User: My target is the molybdate transport system regulatory protein from Halomonas, or possibly one domain of it: MTRTRHDRPTFQLRLVADRDVVLGPGKADLLAAIAREGSISAASRSLNMSYKKAWQLIETMNRHLPGEVIATSTGGSRRGGAHLTPLGEELLARYRTLQRRLDPEACDDARALLELITASGDD

The starting design is a 90-residue minibinder: GYENYTEEEKAEVDEALDSFMANLFENIKSYSRESKRLLREYLFGFSEEAKKLYNGKSIKDLILEYIKTEKYSDKAKESFRAQFKPILEQ

Here is the predicted structure of the unmutated complex.
Amino acid sequence: MTRTRHDRPTFQLRLVADRDVVLGPGKADLLAAIAREGSISAASRSLNMSYKKAWQLIETMNRHLPGEVIATSTGGSRRGGAHLTPLGEELLARYRTLQRRLDPEACDDARALLELITASGDD
Amino acid sequence: GYENYTEEEKAEVDEALDSFMANLFENIKSYSRESKRLLREYLFGFSEEAKKLYNGKSIKDLILEYIKTEKYSDKAKESFRAQFKPILEQ
């Protein structure tokens, strides 16, 4: 019986508050995509998610934080309509640092746990 | 629809959609961050609680007014109507 939805065992780091996943891999990817693309619609397209879903993820983060993670700009400029706030930048940076600490190439415990799961094999 | 647009067209529509949302929210720029967040939750149907804060008539009319009075491309307007279809058809 397989217990994973991935092709291989992996860690997921989630920050949880009040039964919400405030920040996890998907939300971190969205913040990074917004920083890269300069718009929410372009970011959502790059992640194969709807514009509506992207805003849902952003607002879930905002509900649990002292401010907004994204700032939007007005106008029709092609130079972008969204960027991370200082809060959003800090949130993403600290989350990515924690993710790296769980990397099996950098963490003996993480590697050992993943190897225990792989060694169990399929029934 | 949008899925059939070229990459350049998709990028243009994406930028226009973000600009449309920013212009829409300019009418309420004096509102708190919390109120703006709740409006977004209402517009996209994330929360029934948020619906109590905004009369759907006023928000629907504002969206329709912005679609009519702003000079957006036809492809951008098509995308706006698709994105907000549940609100506009209620």
């Amino acid at each position: 019986m397989t217990r994973t939805r991935h092709d291989r065992p992996t860690f997921q780091l989630r920050l949880v508050a009040d039964r919400d996943v405030v920040l996890g891999p998907g939300k971190a990817d969205l913040l990074a995509a917004i920083a890269r693309e300069g718009s929410i619609s372009a970011a959502s397209r790059s992640l194969n998610m709807s514009y509506k879903k992207a805003w849902q993820l952003i607002e879930t983060m905002n509900r649990h934080l002292p401010g907004e993670v994204i700032a939007t700009s007005t106008g029709g400029s092609r130079r972008g309509g969204a960027h991370l706030t200082p809060l959003g930048e800090e949130l993403l940076a600290r989350y990515r640092t924690l993710q790296r600490r769980l990397d099996p190439e950098a963490c003996d415990d993480a590697r050992a746990l993943l190897e225990l799961i792989t060694a169990s094999g399929d029934d | 629809g949008y899925e059939n647009y070229t990459e350049e067209e998709k990028a243009e529509v994406d930028e226009a959609l973000d600009s449309f949302m920013a212009n829409l929210f300019e009418n309420i720029k004096s509102y708190s961050r919390e109120s703006k967040r709740l409006l977004r939750e209402y517009l996209f149907g994330f929360s029934e609680e948020a619906k109590k804060l905004y009369n759907g008539k006023s928000i629907k009319d504002l969206i329709l007014e912005y679609i009519k009075t702003e000079k957006y491309s036809d492809k951008a307007k098509e995308s706006f109507r698709a994105q907000f279809k549940p609100i506009l058809e209620q």

How does it sit on the target?

Reply: All structures and effects here come from comparing computer predictions of the interface, not from measurement.

On the binder's first helix, Glu7 and Asp14 form salt bridges with target Arg45, while Asp18 hydrogen-bonds to target Ser39, Tyr51 and the backbone of Ile40 and Ser41. On the second, Arg40 and Glu41 pair with target Glu59 and Arg63, and Phe44 rests against target Tyr51, Lys52 and Trp55.

User: What happens with glutamate in place of the binder's Asp14?

Reply: Asp14 touches target Ser41 as well as Arg45. The mutation is predicted to be neutral and is not kept. Glutamate loses the serine contact but retains the salt bridge, suggesting either acid can serve here.

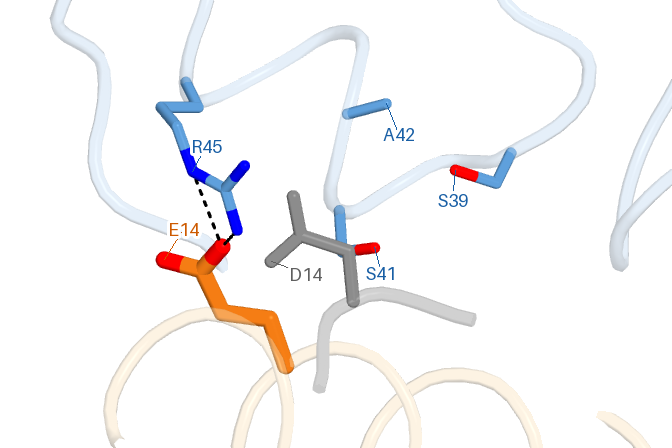
Glutamate in place of Asp14 near target Ser41 and Arg45, with the old side chain gray, the new one orange and target residues blue. Only one of the repeated predictions is pictured each time, with dashes for its possible hydrogen bonds; only those that persist from model to model count as bonds in the text.

User: Leucine in place of Asp18 and isoleucine in place of Gln83?

Reply: Asp18 makes that cluster of hydrogen bonds, and Gln83 touches target Tyr51. The pair is predicted to impair binding severely. No reliable pose emerges, possibly because leucine's side chain cannot accept hydrogen bonds.

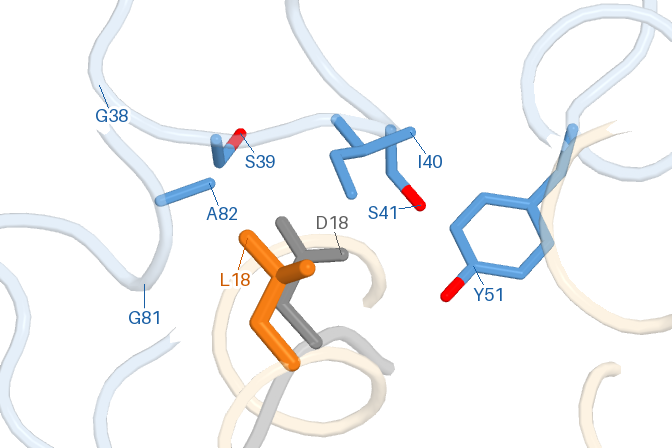
Leucine in place of Asp18, overlaid on the earlier pose near target Ser39, Ile40 and Ser41.

User: Lysine in place of both Ala22 and Glu26, leucine in place of Phe44, and glutamine in place of Glu49?

Reply: Ala22 meets target Thr74, Glu26 grazes it, Phe44 covers the patch around target Trp55, and Glu49 has no stable partner. This mutant is predicted to be deleterious. Its placement is uncertain, though losing the aromatic ring may contribute.

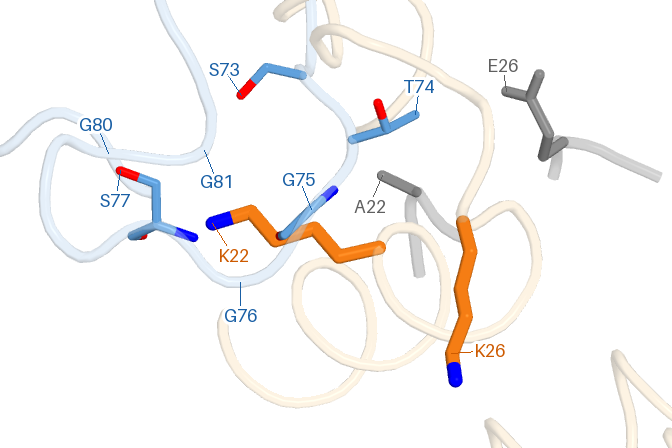
Lysines in place of Ala22 and Glu26, overlaid on the earlier pose near target Thr74.

User: Phenylalanine in place of Tyr66 and alanine in place of Ser79?

Reply: Neither original residue consistently touches the target. Together the mutations are predicted to improve binding, giving the best design so far, on which the next mutant builds. Both positions stay out of contact, while binder Arg33 gains a hydrogen bond to the backbone of target Leu65. Any benefit is presumably indirect.

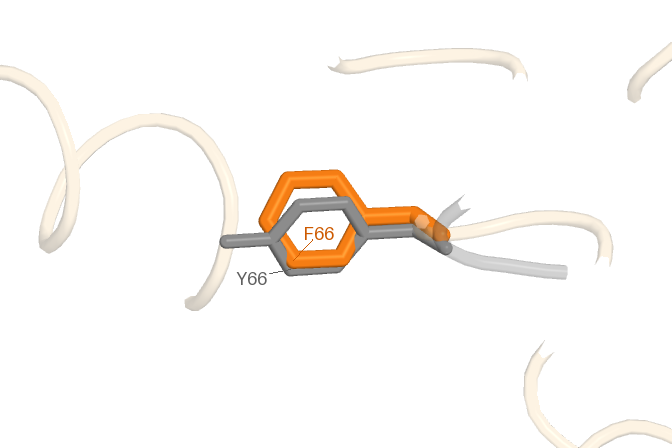
Phenylalanine in place of Tyr66, with no target residue close enough to draw.

User: Asparagine in place of Leu17, serine in place of Asp18, and glycine in place of both Ser19 and Arg37?

Reply: Leu17 touches target Tyr51, and Asp18 now hydrogen-bonds to target Ser41 and Tyr51. Ser19 brushes target Gly76 and Gly80, and Arg37 meets target Arg63. The combination is predicted to be strongly deleterious, with no dependable pose. Lost contacts and helix-loosening glycines could both contribute.

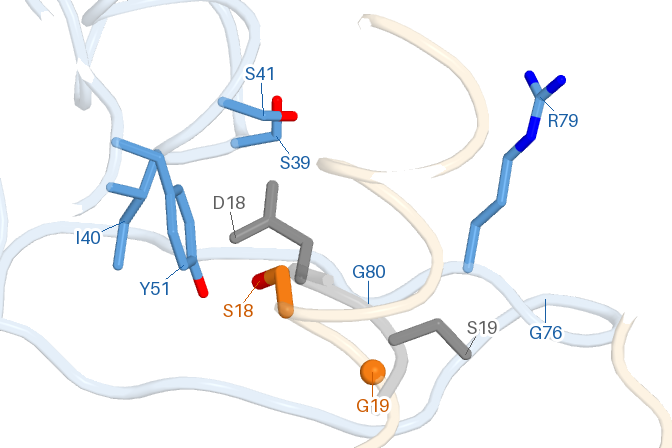
Serine in place of Asp18 and glycine in place of Ser19, near target Ser41, Tyr51 and Gly80.

User: Lysine in place of both Glu15 and Arg40, asparagine in place of Arg33, and phenylalanine in place of Glu41?

Reply: Glu15 pairs with target Arg78, Arg40 with target Glu59 and Glu68, and Glu41 with target Arg63; Arg33 holds the backbone of target Leu65. These mutations are predicted to impair binding. Lys40 preserves its salt bridges, but the other positions lose their partners, which probably explains the decline.

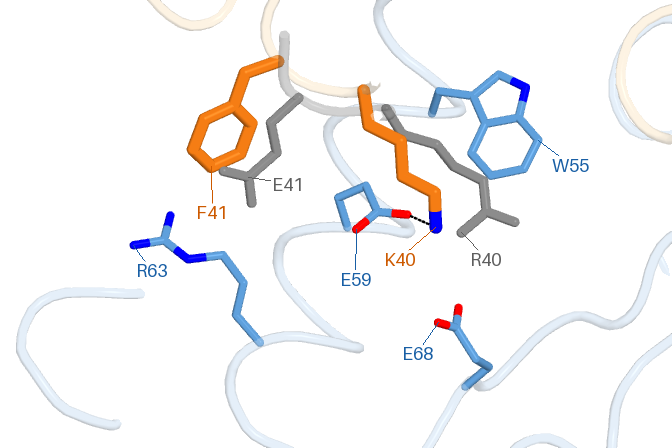
Lysine in place of Arg40 and phenylalanine in place of Glu41, near target Glu59, Arg63 and Glu68.

User: Alanine in place of Glu7, asparagine in place of Asp14, valine in place of Glu15, and tyrosine in place of Asp18?

Reply: These acids engage target Arg45, Arg78, Ser41 and Tyr51. Replacing them is predicted to impair binding greatly. No trustworthy pose remains, plausibly because the helix no longer complements the target's arginines.

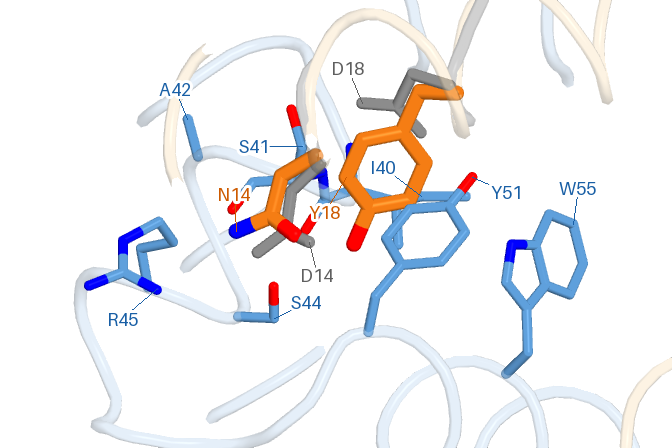
Tyrosine in place of Asp18 and asparagine in place of Asp14, overlaid on the earlier pose near target Ser41, Arg45 and Tyr51.

User: Tryptophan in place of Glu7 and threonine in place of Asp18?

Reply: Glu7 pairs with target Arg45, and Asp18 bonds to target Ser41 and Tyr51. This mutant is predicted to be highly deleterious and cannot be placed reliably. Threonine may be a poor substitute for a carboxylate, though tryptophan could share the blame.

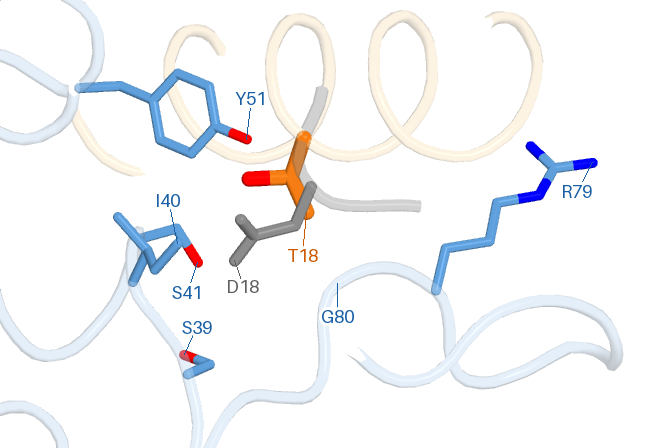
Threonine in place of Asp18, near target Ser41 and Tyr51.

User: Tryptophan in place of Glu15?

Reply: Glu15 forms a salt bridge with target Arg78 and touches Arg79. The mutation is predicted to impair binding. Tryptophan lies against both arginines, but that packing apparently cannot replace the charge attraction.

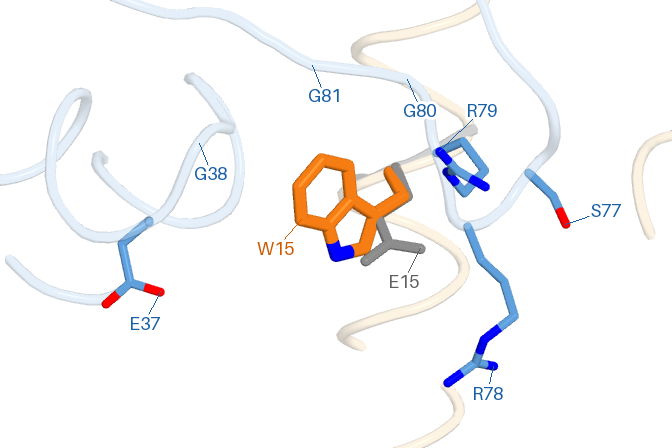
Tryptophan in place of Glu15 near target Arg78 and Arg79, with the old binder overlaid on the new pose.

User: Tryptophan in place of Lys10 and threonine in place of Ala22?

Reply: Lys10 grazes target Arg45, and Ala22 meets target Thr74. Predicted binding is essentially unchanged, so neither is kept. Trp10 leans on Arg45, and Thr22 hydrogen-bonds to target Thr72 and the Ser73 backbone. Losses elsewhere, including binder Glu7's salt bridge, may cancel those gains.

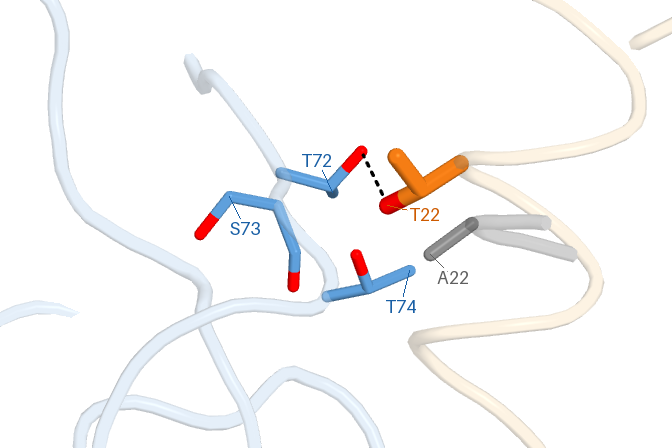
Threonine in place of Ala22, near target Thr72, Ser73 and Thr74.

User: Arginine in place of Phe44?

Reply: Phe44 nestles against target Tyr51, Lys52 and Trp55. This single mutation is predicted to be severely deleterious, leaving no reliable pose. A positive charge probably suits this largely nonpolar patch poorly, especially beside a lysine.

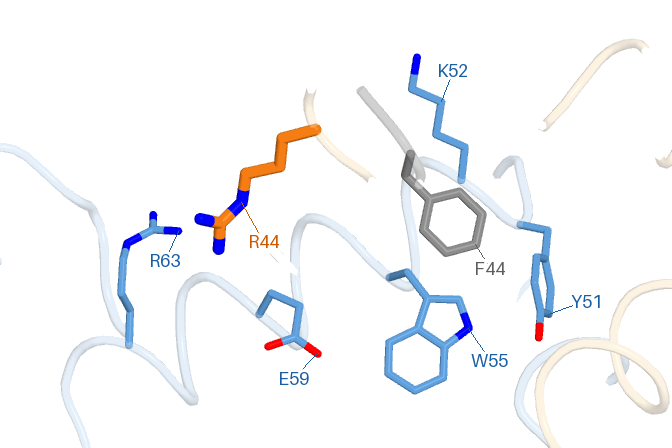
Arginine in place of Phe44, overlaid on the earlier pose near target Tyr51, Lys52 and Trp55.

User: Aspartate in place of Glu15?

Reply: Glu15 pairs with target Arg78 and lies against Arg79. The mutation is predicted to be beneficial and joins the best design so far. Asp15 pairs with Arg79 instead, and binder Leu17, Phe25 and Gln83 gain contacts with target Ser41, Trp55 and Tyr51, respectively. The shorter acid may let the helix settle closer.

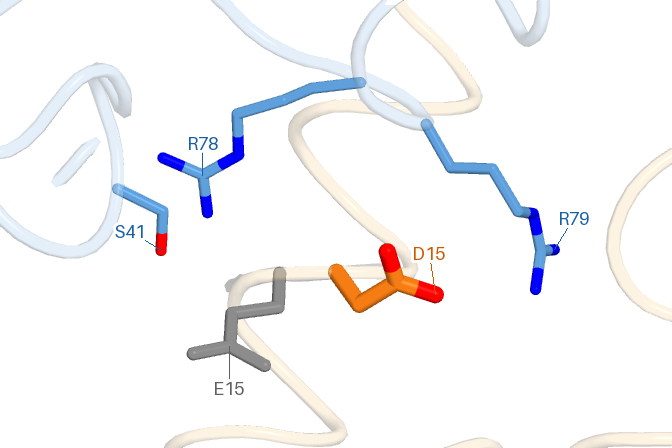
Aspartate in place of Glu15, near target Arg78 and Arg79.

User: Arginine in place of Glu26 and isoleucine in place of Phe44?

Reply: Glu26 skims target Thr74, while Phe44 now contacts target Lys52 and Trp55. The pair is predicted to impair binding. Ile44 keeps both partners, Arg26 only brushes target Gly75, and contacts around target Arg45 rearrange. Branched isoleucine may fit less well than a flat ring, but its effect is not isolated.

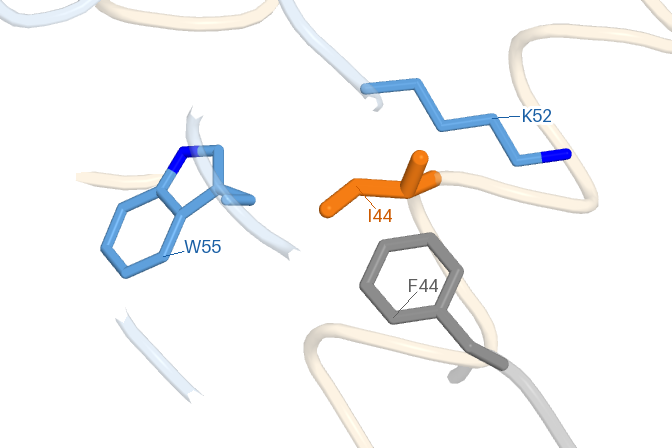
Isoleucine in place of Phe44 near target Lys52 and Trp55, with the old binder overlaid on the new pose.

User: Glutamine in place of both Arg40 and Glu41, glutamate in place of Ser58, and glycine in place of Lys71?

Reply: Arg40 touches target Trp55 and pairs with Glu59 and Glu68. Glu41 pairs with target Arg63 but sits near the like-charged Glu59. Ser58 and Lys71 lack stable contacts. This mutant is predicted to improve binding greatly and becomes the best design so far.

Gln40 stays against Trp55, Gln41 hydrogen-bonds to Glu59, and the other two remain out of contact. Binder Asp15 and Arg33 gain salt bridges to target Arg78 and Glu68. Relieved repulsion may help, though no single mutation can be credited.

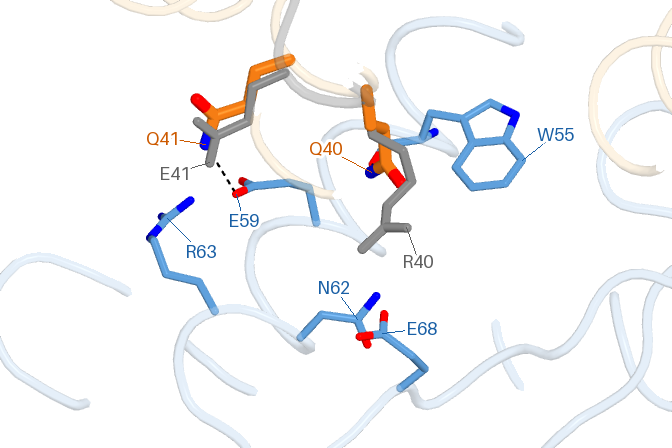
Glutamines in place of Arg40 and Glu41, near target Trp55, Glu59 and Arg63.

User: Valine in place of Leu17?

Reply: Leu17 touches target Ser41 and Tyr51, and its backbone hydrogen-bonds to that tyrosine. The mutation is predicted to be strongly deleterious. Valine retains only the Tyr51 packing, probably because it is too short to span both residues.

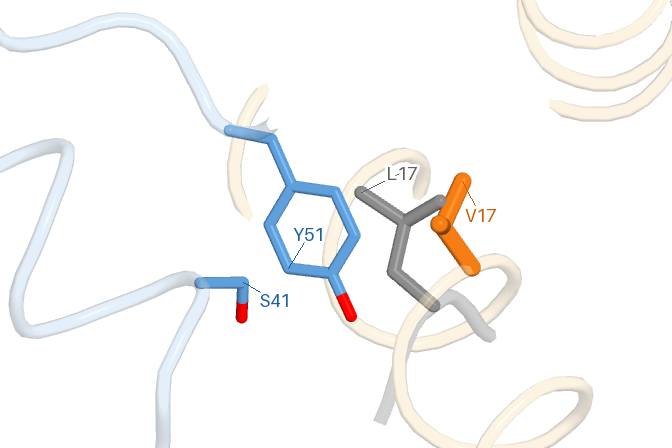
Valine in place of Leu17, near target Ser41 and Tyr51.

User: Methionine in place of Asp18, serine in place of Phe25, isoleucine in place of Phe46, and tryptophan in place of Gln83?

Reply: Asp18 bonds to target Ser39 and the adjoining backbone, both phenylalanines touch target Trp55, and Gln83 meets target Tyr51. The set is predicted to impair binding sharply. No convincing pose emerges, perhaps because polar and aromatic contacts are disrupted together.

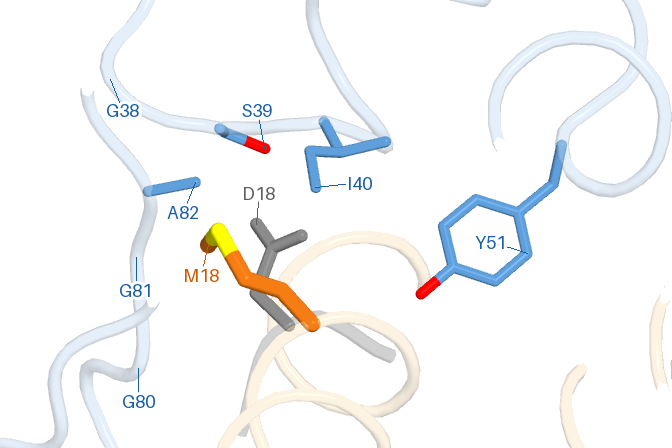
Methionine in place of Asp18, overlaid on the earlier pose near target Ser39 and Ile40.

User: Glutamate in place of Asp14, glutamine in place of Ala22, tyrosine in place of Phe25, and valine in place of Arg37?

Reply: Asp14 engages target Ser41 and Arg45, Ala22 target Ser73 and Thr74, Phe25 target Trp55 and Thr72, and Arg37 target Glu59 and Arg63. This mutant is predicted to be highly deleterious. Glu14 keeps its salt bridge and Gln22 reaches target Gly80, but Tyr25 loses Thr72 and Val37 scarcely reaches its partners. Since Glu14 alone is neutral in the starting design, the others may matter more.

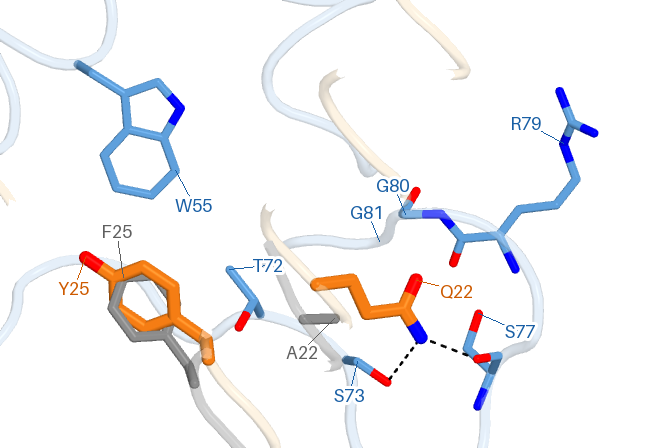
Glutamine in place of Ala22 and tyrosine in place of Phe25, near target Trp55, Ser73 and Gly80.

User: Aspartate in place of Tyr2 and tyrosine in place of Lys10?

Reply: Both original residues rest against target Arg45. The mutations are predicted to impair binding. Tyr10 keeps that contact, but Asp2 does not, and binder Glu7 loses its salt bridge, suggesting a looser hold on the arginine.

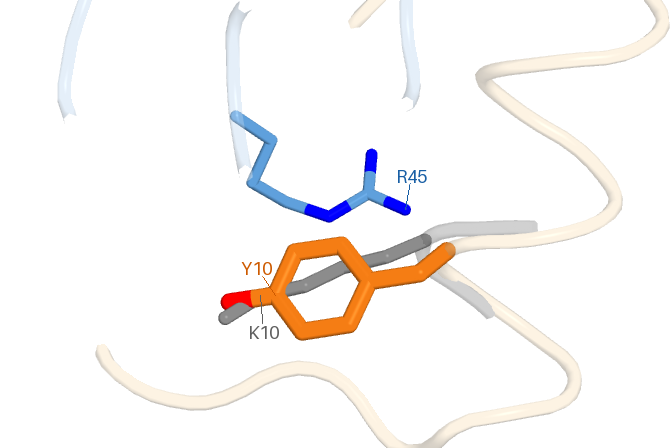
Tyrosine in place of Lys10, beside target Arg45.

User: Which design is best overall?

Reply: It is the one carrying Asp15, Gln40, Gln41, Glu58, Phe66, Gly71 and Ala79. Its interface is confidently modelled, and its predicted binding is far better than the starting design's.

Its sequence is: GYENYTEEEKAEVDDALDSFMANLFENIKSYSRESKRLLQQYLFGFSEEAKKLYNGKEIKDLILEFIKTEGYSDKAKEAFRAQFKPILEQ

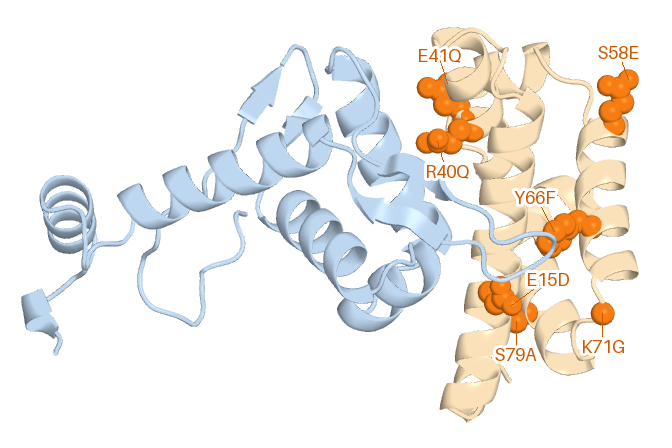
The final complex, with the target pale blue, the binder pale orange and side chains that differ from the start as orange spheres.

User: What does this target want from a binder?

Reply: The predictions favor an acidic first helix, with Glu7 and Asp14 facing target Arg45, and a short acid at position 15 facing target Arg78 and Arg79. Asp18 appears to anchor the binder at target Ser39 through Ser41. Every mutant replacing it fares far worse, although none changes it alone.

They also favor leucine at binder position 17 against target Tyr51, and phenylalanines at 25, 44 and 46 around target Trp55, with the most direct evidence for Leu17 and Phe44. Near target Glu59, the best design uses neutral glutamines at 40 and 41, which arrive as part of a group, while retaining Arg33 and Arg37.

The clearest things to avoid are shortening Leu17 to valine, putting a positive charge at 44, and trading the acid at 15 for aromatic bulk.